The target is 6,7-dimethyl-8-ribityllumazine synthase from bacteria, and the binder is a small helical protein of 86 residues.

Target sequence: MAKVLQGRPRGEGVRVGIACARFNEFITKELLRGCVDELERHGVLPEAITVAWVPGSWELPLVCERLAASEAIDAVIALGCVIRGATAHFDYVAGEAAKGVAAASARTGKPVIFGVLTTDTIEQAVERAGTKAGNKGRDAAVAALEMVDLLEDLPE
Starting binder sequence: GGEGEEELEEKIYEKLFEFAKKKPSLFQSLFYAIFVLPESKFKRKLREIAGIEDEEELELVWEFFEEQKKLSGITKEEAEEYLASQ

Structure prediction before any mutation:
């Protein structure tokens, strides 16, 4: 029988850093709300949550890596909203943010969750920010806690 | 003001979110209109399409869109091209 490892989203004793982009703040504020609510529902204490606001998703990798490198933080969540507009600029921002967040996780050995909406339209972003398609910030919180728990069980 | 200002800001973000949910193409047009309209005309547009009548709320919403303009990295010319294509 294969040994199967799967983390449970347990927040007790977990310290979480959140980097949240101000660009599209009317959306990212809802992502943050869902994220914090979900963390607390799983037992993360409010004082164990650190939130850093950054200008846009381009700035997420730097702050995420700094947070993840801290001995005071167990997991990091990147929150942002990039909506494809009339220019390729937003596609470039989304791609670089995703690559940088993944790299921050690999370099620090801690979960750094990509909770950034990358959508074609505002409707899609609103749908995934706490309306009919859930809340990506809430999903990111669950993933962060699951990964913390999983990593505790993984062989070194 | 601390508490009062925070409460008004939360009200504004809720209104912006509800507006984007109900009238997304009009909301998107505001993100580009901020590049081309002077403050008074932008606030008139807010009254007309978003139904924001309170002067203090209008000021805060205008400030929100001004900040989004600065954060966007979009040029005025790109915004004009978008608006012309609608």
């Amino acid at each position: 029988m294969a040994k199967v490892l799967q983390g449970r989203p347990r927040g007790e004793g977990v310290r979480v850093g959140i980097a949240c982009a101000r660009f599209n703040e009317f959306i990212t504020k809802e992502l943050l709300r869902g994220c914090v609510d979900e963390l607390e529902r799983h037992g993360v204490l409010p004082e164990a949550i650190t939130v850093a606001w950054v200008p846009g998703s381009w700035e997420l990798p730097l702050v995420c890596e700094r947070l993840a490198a801290s001995e005071a933080i167990d997991a990091v969540i990147a929150l942002g909203c990039v909506i494809r507009g009339a220019t390729a600029h937003f596609d470039y921002v989304a791609g670089e943010a995703a690559k940088g967040v993944a790299a921050a996780s690999a370099r620090t050995g801690k979960p750094v969750i990509f909770g950034v909406l990358t959508t074609d339209t505002i409707e899609q972003a609103v749908e995934r920010a706490g309306t009919k398609a859930g809340n990506k910030g809430r999903d990111a919180a669950v993933a962060a806690l699951e990964m913390v728990d999983l990593l505790e069980d993984l062989p070194e | 003001g601390g508490e009062g200002e925070e409460e008004l800001e939360e009200k504004i973000y809720e209104k912006l979110f509800e507006f984007a949910k109900k009238k997304p193409s009009l909301f998107q047009s505001l993100f580009y209109a901020i590049f081309v309209l002077p403050e008074s005309k932008f606030k008139r547009k807010l009254r007309e399409i978003a139904g924001i009548e309170d002067e203090e709320e209008l000021e805060l919403v205008w400030e929100f869109f001004e900040e989004q303009k600065k954060l966007s990295g979009i040029t005025k010319e790109e915004a004009e091209e978008y608006l012309a294509s609608q």

Every structure and every effect described here was calculated from models and interface scores; nothing was tested at the bench.

Trial 1 made two mutations in helix 2 of the binder, Pro24→Leu and Phe31→His. Pro24 packed against the target's Glu123, while Phe31 had no lasting contact with the target. The pair is computed to be strongly unfavorable, so the starting design stayed in place. The model could not settle on a reliable placement for the variant, so there are no new contacts to read, and nothing shows which mutation did the damage.

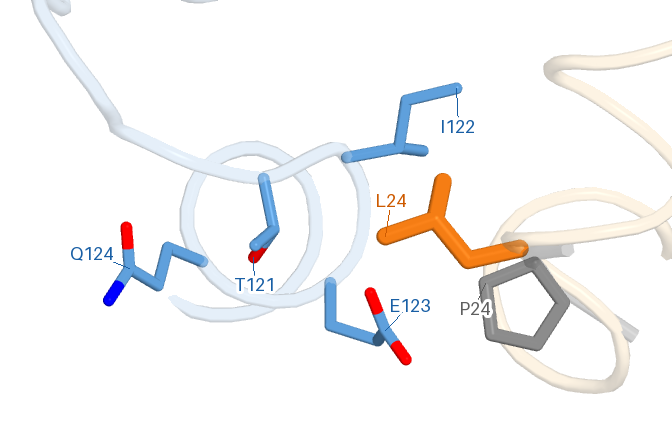
Pro24→Leu in the binder, laid onto the earlier design's pose, with the old side chain in gray, the new one in orange and the target's Thr121, Ile122, Glu123 and Gln124 in blue. Throughout, dashed lines are the polar contacts of just the one model drawn; a bond that most other predictions lack is treated as absent in the text.

Trial 2 also started from the original design and combined Phe27→His in helix 2 with Leu71→Lys in helix 4. Phe27 lay against the target's Phe26 and Ile122, and Leu71 against its Arg22, Phe23 and Pro55. Predicted affinity is much lower for this variant, and it was dropped. Again the binding pose was unreliable. One plausible factor is that Lys71 would bring a positive charge close to Arg22, which is also positive, but the loss can't be divided between the two mutations.

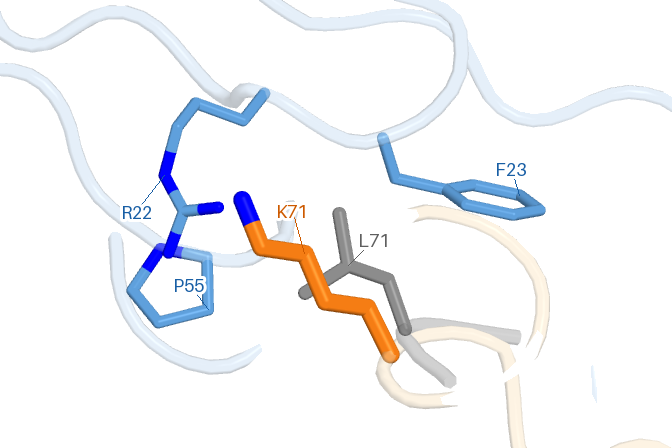
Leu71→Lys in the binder, laid onto the earlier design's pose, near the target's Arg22, Phe23 and Pro55.

Trial 3 tested a single mutation in helix 4, Gln68→Asp. The Gln68 side chain hydrogen-bonded to the backbone of the target's Arg22 and Asn24 and packed on Phe23. The swap is computed to be favorable, a plain gain, and Asp68 was carried forward. The shorter side chain kept the Phe23 contact and the hydrogen bond to the Asn24 backbone, but gave up the one to Arg22's backbone. The improvement may come from charge, since an acidic residue suits the neighborhood of Arg22, although no salt bridge between them appears in the model.

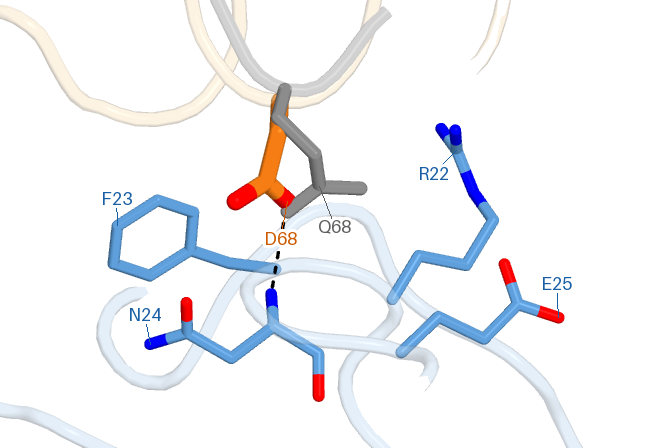
Gln68→Asp in the binder, with the target's Arg22, Phe23, Asn24 and Glu25.

Trial 4 moved a hydroxyl group from one place to another, in effect: Tyr13→Phe in helix 1 and Phe64→Tyr in helix 4. Tyr13 hydrogen-bonded to the target's Glu25 and packed on Glu25, Phe26 and Lys29; Phe64 packed on Phe26. The double mutant comes out ahead in the prediction, again by a plain margin, and became the best design so far. Phe13 kept all of Tyr13's packing but lost its hydrogen bond. Tyr64 gained hydrogen bonds to the backbone of Glu25 and Phe26, which probably helped to outweigh that loss and another, a hydrogen bond from the binder's Tyr32 to the backbone of Ala86. The two mutations were not separated.

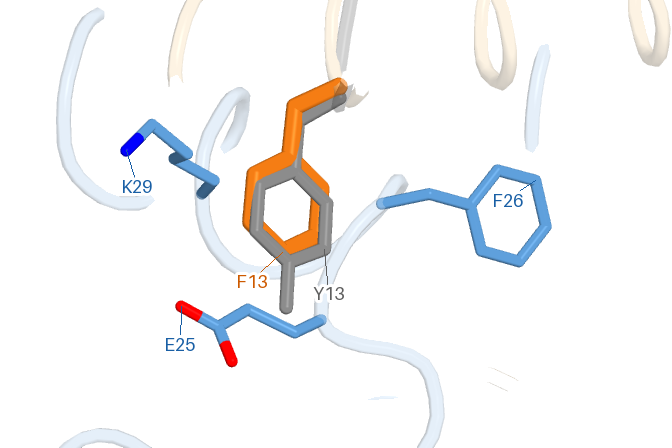
Tyr13→Phe in the binder, beside the target's Glu25, Phe26 and Lys29.

Trial 5 paired Glu10→Val in helix 1 with Asp68→Tyr in helix 4. Glu10 formed salt bridges with the target's Lys29 and Arg33, and Asp68 held the Phe23 and Asn24 contacts described above. The result is a large predicted loss, and both mutations were discarded. No trustworthy pose emerged. Both mutations remove a negative charge from a region containing Arg22, Lys29 and Arg33, which may be why the variant suffered.

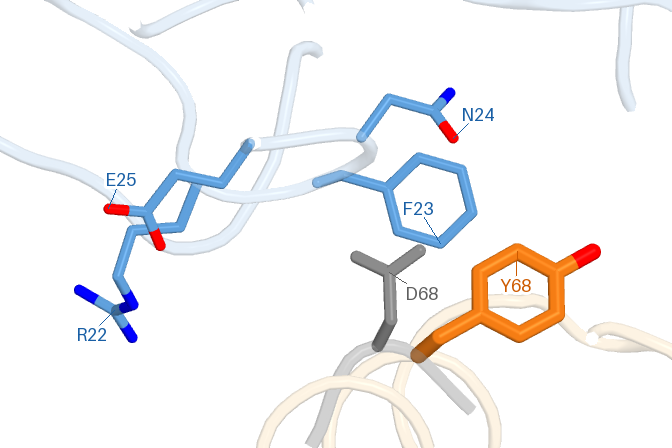
Asp68→Tyr in the binder, with the target's Arg22, Phe23, Asn24 and Glu25.

Trial 6 turned to two positions away from the target, Gly4→Ser in the loop before helix 1 and Glu59→Arg in helix 4. Neither original residue made a steady contact. Even so, the pair is expected to enhance affinity, by a plain step, and both mutations were kept. Ser4 and Arg59 don't touch the target steadily either, so the contacts offer no explanation.

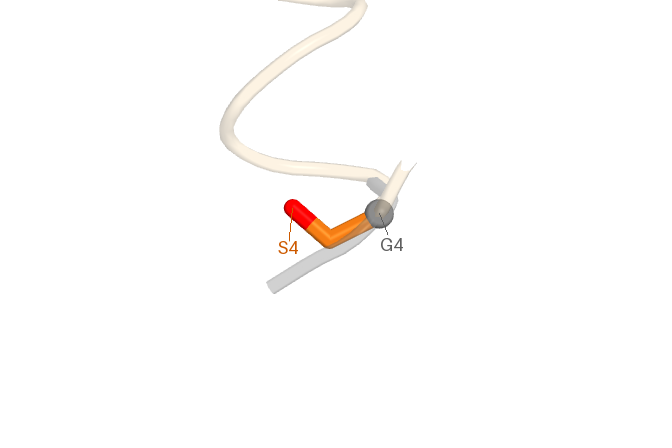
Gly4→Ser in the binder, at a position with no target residue close enough to be drawn.

Trial 7 enlarged an aromatic residue in helix 1 with Phe17→Trp. Phe17 packed on the target's Ile27, Glu30, Val126, Ala129 and Thr131. The mutation is computed to be unfavorable, and Phe17 was retained. Trp17 touched the same five residues, so the contact list alone does not account for the loss; the bulkier ring system may simply fit less comfortably among them.

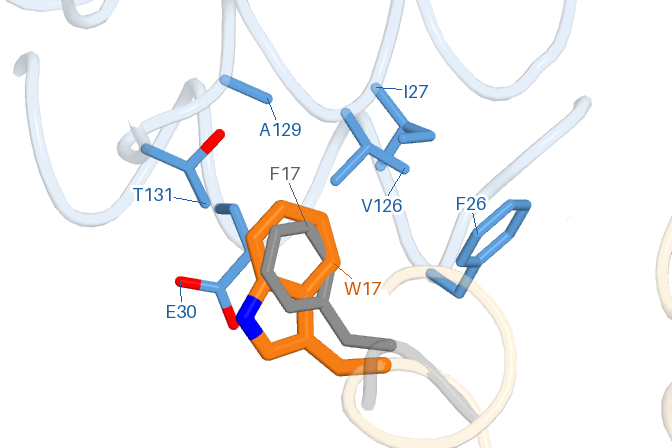
Phe17→Trp in the binder, surrounded by the target's Phe26, Ile27, Glu30, Val126, Ala129 and Thr131.

Trial 8 combined Leu60→Phe in helix 4 with Ile74→Val in the loop between helices 4 and 5. Neither residue had a steady target contact in the best design so far. This variant comes out behind in the prediction, and it was not adopted. Val74 did pick up packing on Ala86 and Thr87, and the binder's Glu9 formed a salt bridge with Lys29, though it also came near the like-charged Glu25. Meanwhile Tyr64 lost its packing on Phe26, which may have contributed to the drop.

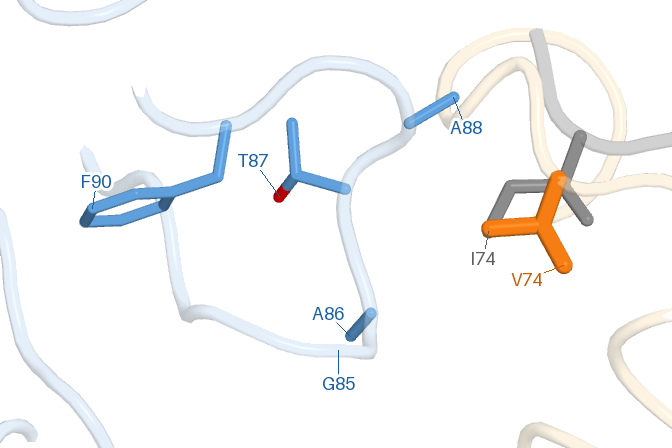
Ile74→Val in the binder, near the target's Gly85, Ala86, Thr87, Ala88 and Phe90.

Trial 9 joined Glu10→Met in helix 1 to Ser72→Gln in helix 4. Glu10 still bridged Lys29 and Arg33, and Ser72 packed on Phe23. Predicted affinity is far lower, and the best design so far stood. Met10 made only slight contact with Lys29, as expected of a side chain with no charge to offer, while Gln72 kept the Phe23 contact. Tyr64 and Asp68 also lost hydrogen bonds, to the backbones of Phe26 and Asn24, and new packing by the binder's Phe31 on Phe26 did not make up the difference.

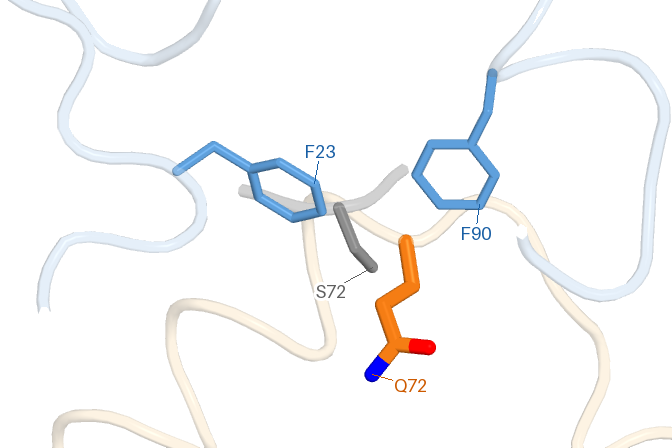
Ser72→Gln in the binder, with the target's Phe23 and Phe90.

Trial 10 returned to the pair from trial 4, now with Phe13→Leu and Tyr64→Glu. Phe13 packed on Glu25, Phe26 and Lys29; Tyr64 packed on Glu25 and Phe26 and hydrogen-bonded to the backbone of both. The outcome is a predicted loss, and neither mutation was kept. Leu13 no longer reached Lys29, and Glu64 sat close to Glu25, where two negative charges would be expected to repel each other.

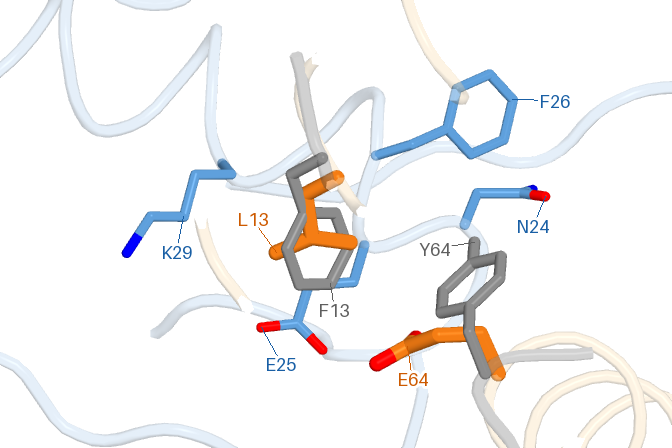
Phe13→Leu and Tyr64→Glu in the binder, near the target's Asn24, Glu25, Phe26 and Lys29.

Trial 11 tried Lys22→Glu in helix 1, where the lysine had no steady target contact, and Phe27→Tyr in helix 2, where the phenylalanine packed on Phe26. The prediction barely moved, and the best design so far was left unchanged. Glu22 also stayed clear of the target. Tyr27 kept Phe26 and added Ile122, as a ring of similar size could.

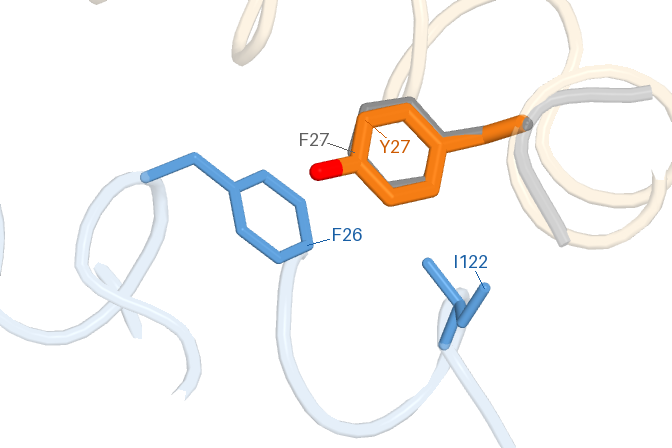
Phe27→Tyr in the binder, beside the target's Phe26 and Ile122.

Trial 12 put a charge in helix 1 with Leu16→Glu and a ring in helix 4 with Leu71→Phe. Leu16 only grazed Phe26, whereas Leu71 packed on Arg22, Phe23 and Pro55. Together they are expected to reduce affinity severely, and both were rejected. Phe71 held on to Pro55 alone, and Tyr64 lost its packing on Phe26 and its hydrogen bond to that residue's backbone. Leucine's shape may suit this spot better than a flat ring, but Glu16 could share the blame.

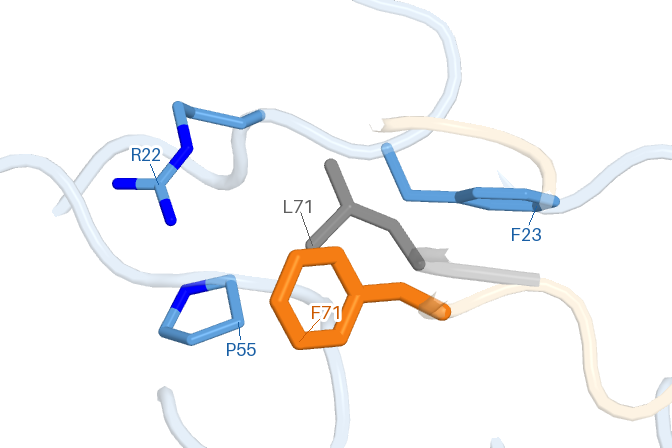
Leu71→Phe in the binder, with the target's Arg22, Phe23 and Pro55.

Trial 13 took Ile74→Val from trial 8 and tested it by itself. Ile74 had no steady contact to lose. On its own the mutation is still computed to be unfavorable, so isoleucine stayed. Val74 made no steady contact, and Tyr64 again lost its packing and backbone hydrogen bond at Phe26. Why so small a trim should matter here isn't clear from the contacts.

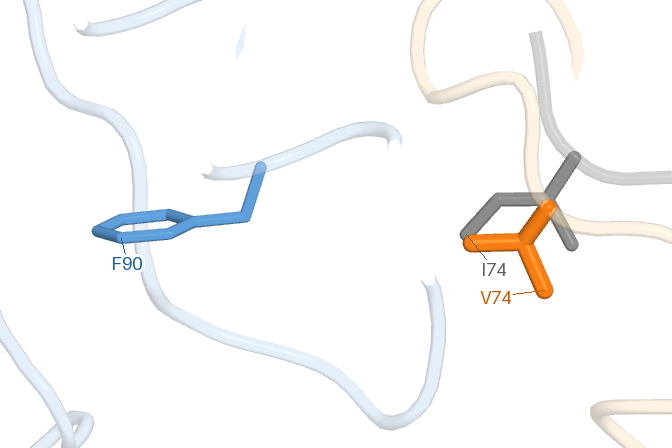
Ile74→Val in the binder, with the target's Phe90.

Trial 14 likewise isolated Phe27→Tyr, at the position packing on Phe26. The two versions are predicted to be about equal, and Phe27 remained. Tyr27 again touched both Phe26 and Ile122; an aromatic ring seems to be tolerated here with or without the hydroxyl.

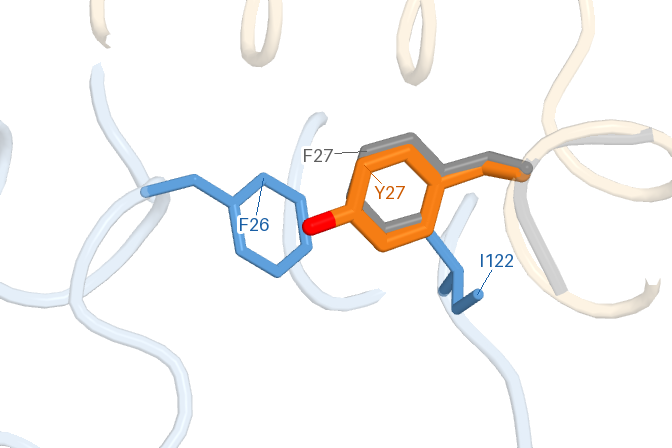
Phe27→Tyr in the binder, with the target's Phe26 and Ile122.

Trial 15 enlarged a small residue in helix 1, Ala20→Leu. Ala20 packed on Phe26. This gives a large predicted loss, and alanine was kept. Leu20 reached Ile27, Ile122 and Val126, but Phe17 lost its packing on Ile27, Val126 and Ala129. The extra bulk probably crowded Phe17 out.

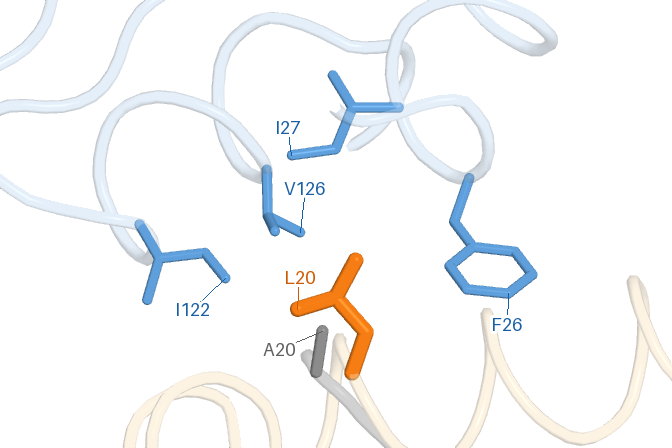
Ala20→Leu in the binder, near the target's Phe26, Ile27, Ile122 and Val126.

Trial 16 changed Tyr64→Gln alone, replacing the ring that packed on Glu25 and Phe26 and hydrogen-bonded to their backbone. Predicted affinity is much lower, and Tyr64 stayed. Gln64 made only a faint contact with Glu25. Though polar, it lacks the aromatic ring, and new packing of Phe17 on Phe26 did not compensate.

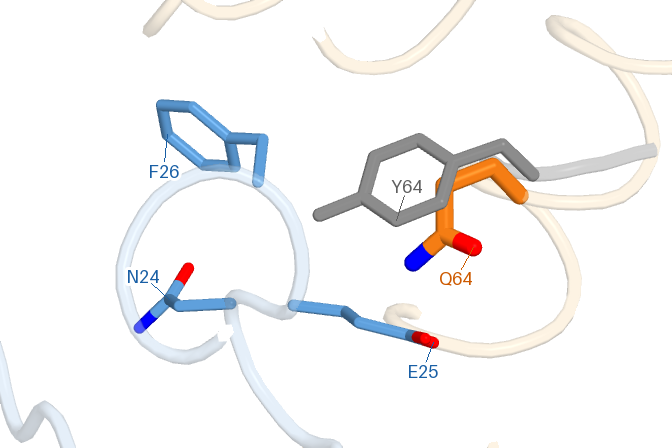
Tyr64→Gln in the binder, with the target's Asn24, Glu25 and Phe26.

Trial 17 shortened one side chain and removed a ring from another, both in helix 1: Glu10→Asp and Phe17→Leu. Glu10 bridged Lys29 and Arg33, and Phe17 had its five packing partners. The pair comes out behind in the prediction and was set aside. Asp10 kept the salt bridge to Lys29 but not the one to Arg33, consistent with its shorter reach. Leu17 kept Glu30 and Val126, gained Phe26, and lost Ile27, Ala129 and Thr131.

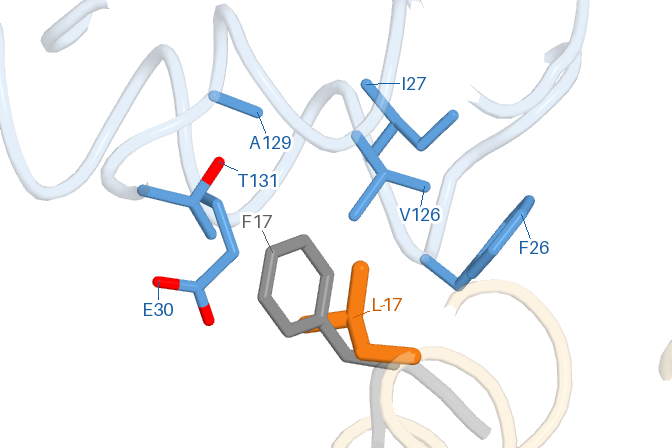
Phe17→Leu in the binder, among the target's Phe26, Ile27, Glu30, Val126, Ala129 and Thr131.

Trial 18 introduced polar side chains at two packed positions, Ala20→Asn in helix 1 and Ser72→Asp in helix 4. Ala20 packed on Phe26 and Ser72 on Phe23. The combination is computed to be highly unfavorable, and neither mutation was accepted. With no dependable pose, the contacts can't say which one mattered more, though both put greater polarity beside a phenylalanine.

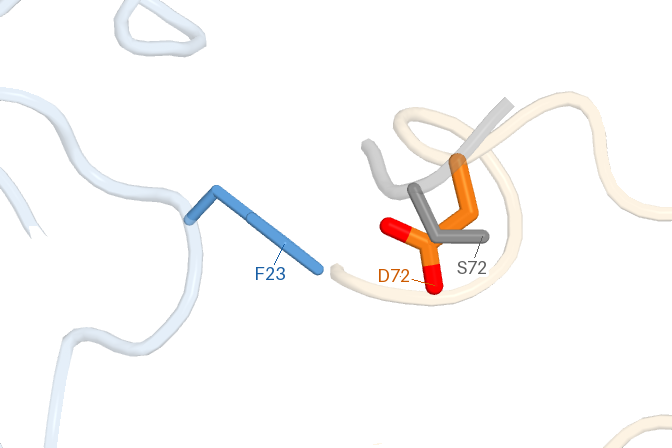
Ser72→Asp in the binder, laid onto the earlier design's pose, with the target's Phe23.

The overall best is therefore the design that emerged from trial 6, carrying Gly4→Ser, Tyr13→Phe, Glu59→Arg, Phe64→Tyr and Gln68→Asp. Its predicted affinity is far higher than that of the starting design.

Final binder sequence: GGESEEELEEKIFEKLFEFAKKKPSLFQSLFYAIFVLPESKFKRKLREIAGIEDEEELRLVWEYFEEDKKLSGITKEEAEEYLASQ

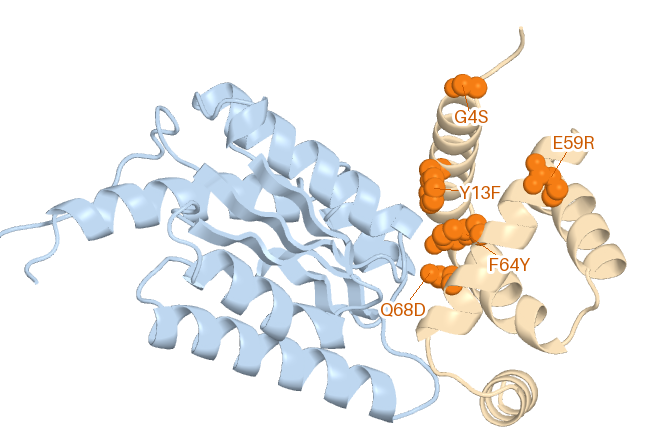
The whole final complex, with the target in pale blue, the binder in pale orange and the side chains that differ from the start as orange spheres.

For this target, the predictions favor a binder that meets Phe26 and its neighbors with well-sized nonpolar and aromatic side chains, and the nearby basic residues with acidic ones. Position 64 is the clearest case: they favor tyrosine, which combines a ring with hydrogen bonds to the backbone, and glutamine alone did badly there. At position 17 phenylalanine is preferred; tryptophan alone fell behind, and leucine did so alongside another mutation. Position 20 calls for something as small as alanine, while position 27 accepts phenylalanine or tyrosine equally.

Glutamate at position 10 looks valuable for reaching both Lys29 and Arg33, and aspartate at 68 improved on glutamine. Leucine at 71 also seems worth keeping. The evidence against replacing Glu10 or Leu71 comes only from paired mutations, so it is suggestive rather than firm. The same caution applies to phenylalanine at 13, and to Pro24 and Ser72.

What the predictions advise against is extra bulk at position 20, loss of the ring at 64, and, more tentatively, positive charge near Arg22 or negative charge near Glu25. They also warn that positions without direct contact can matter: Ile74→Val cost affinity in the model, while Gly4→Ser and Glu59→Arg together raised it, for reasons the contacts do not reveal.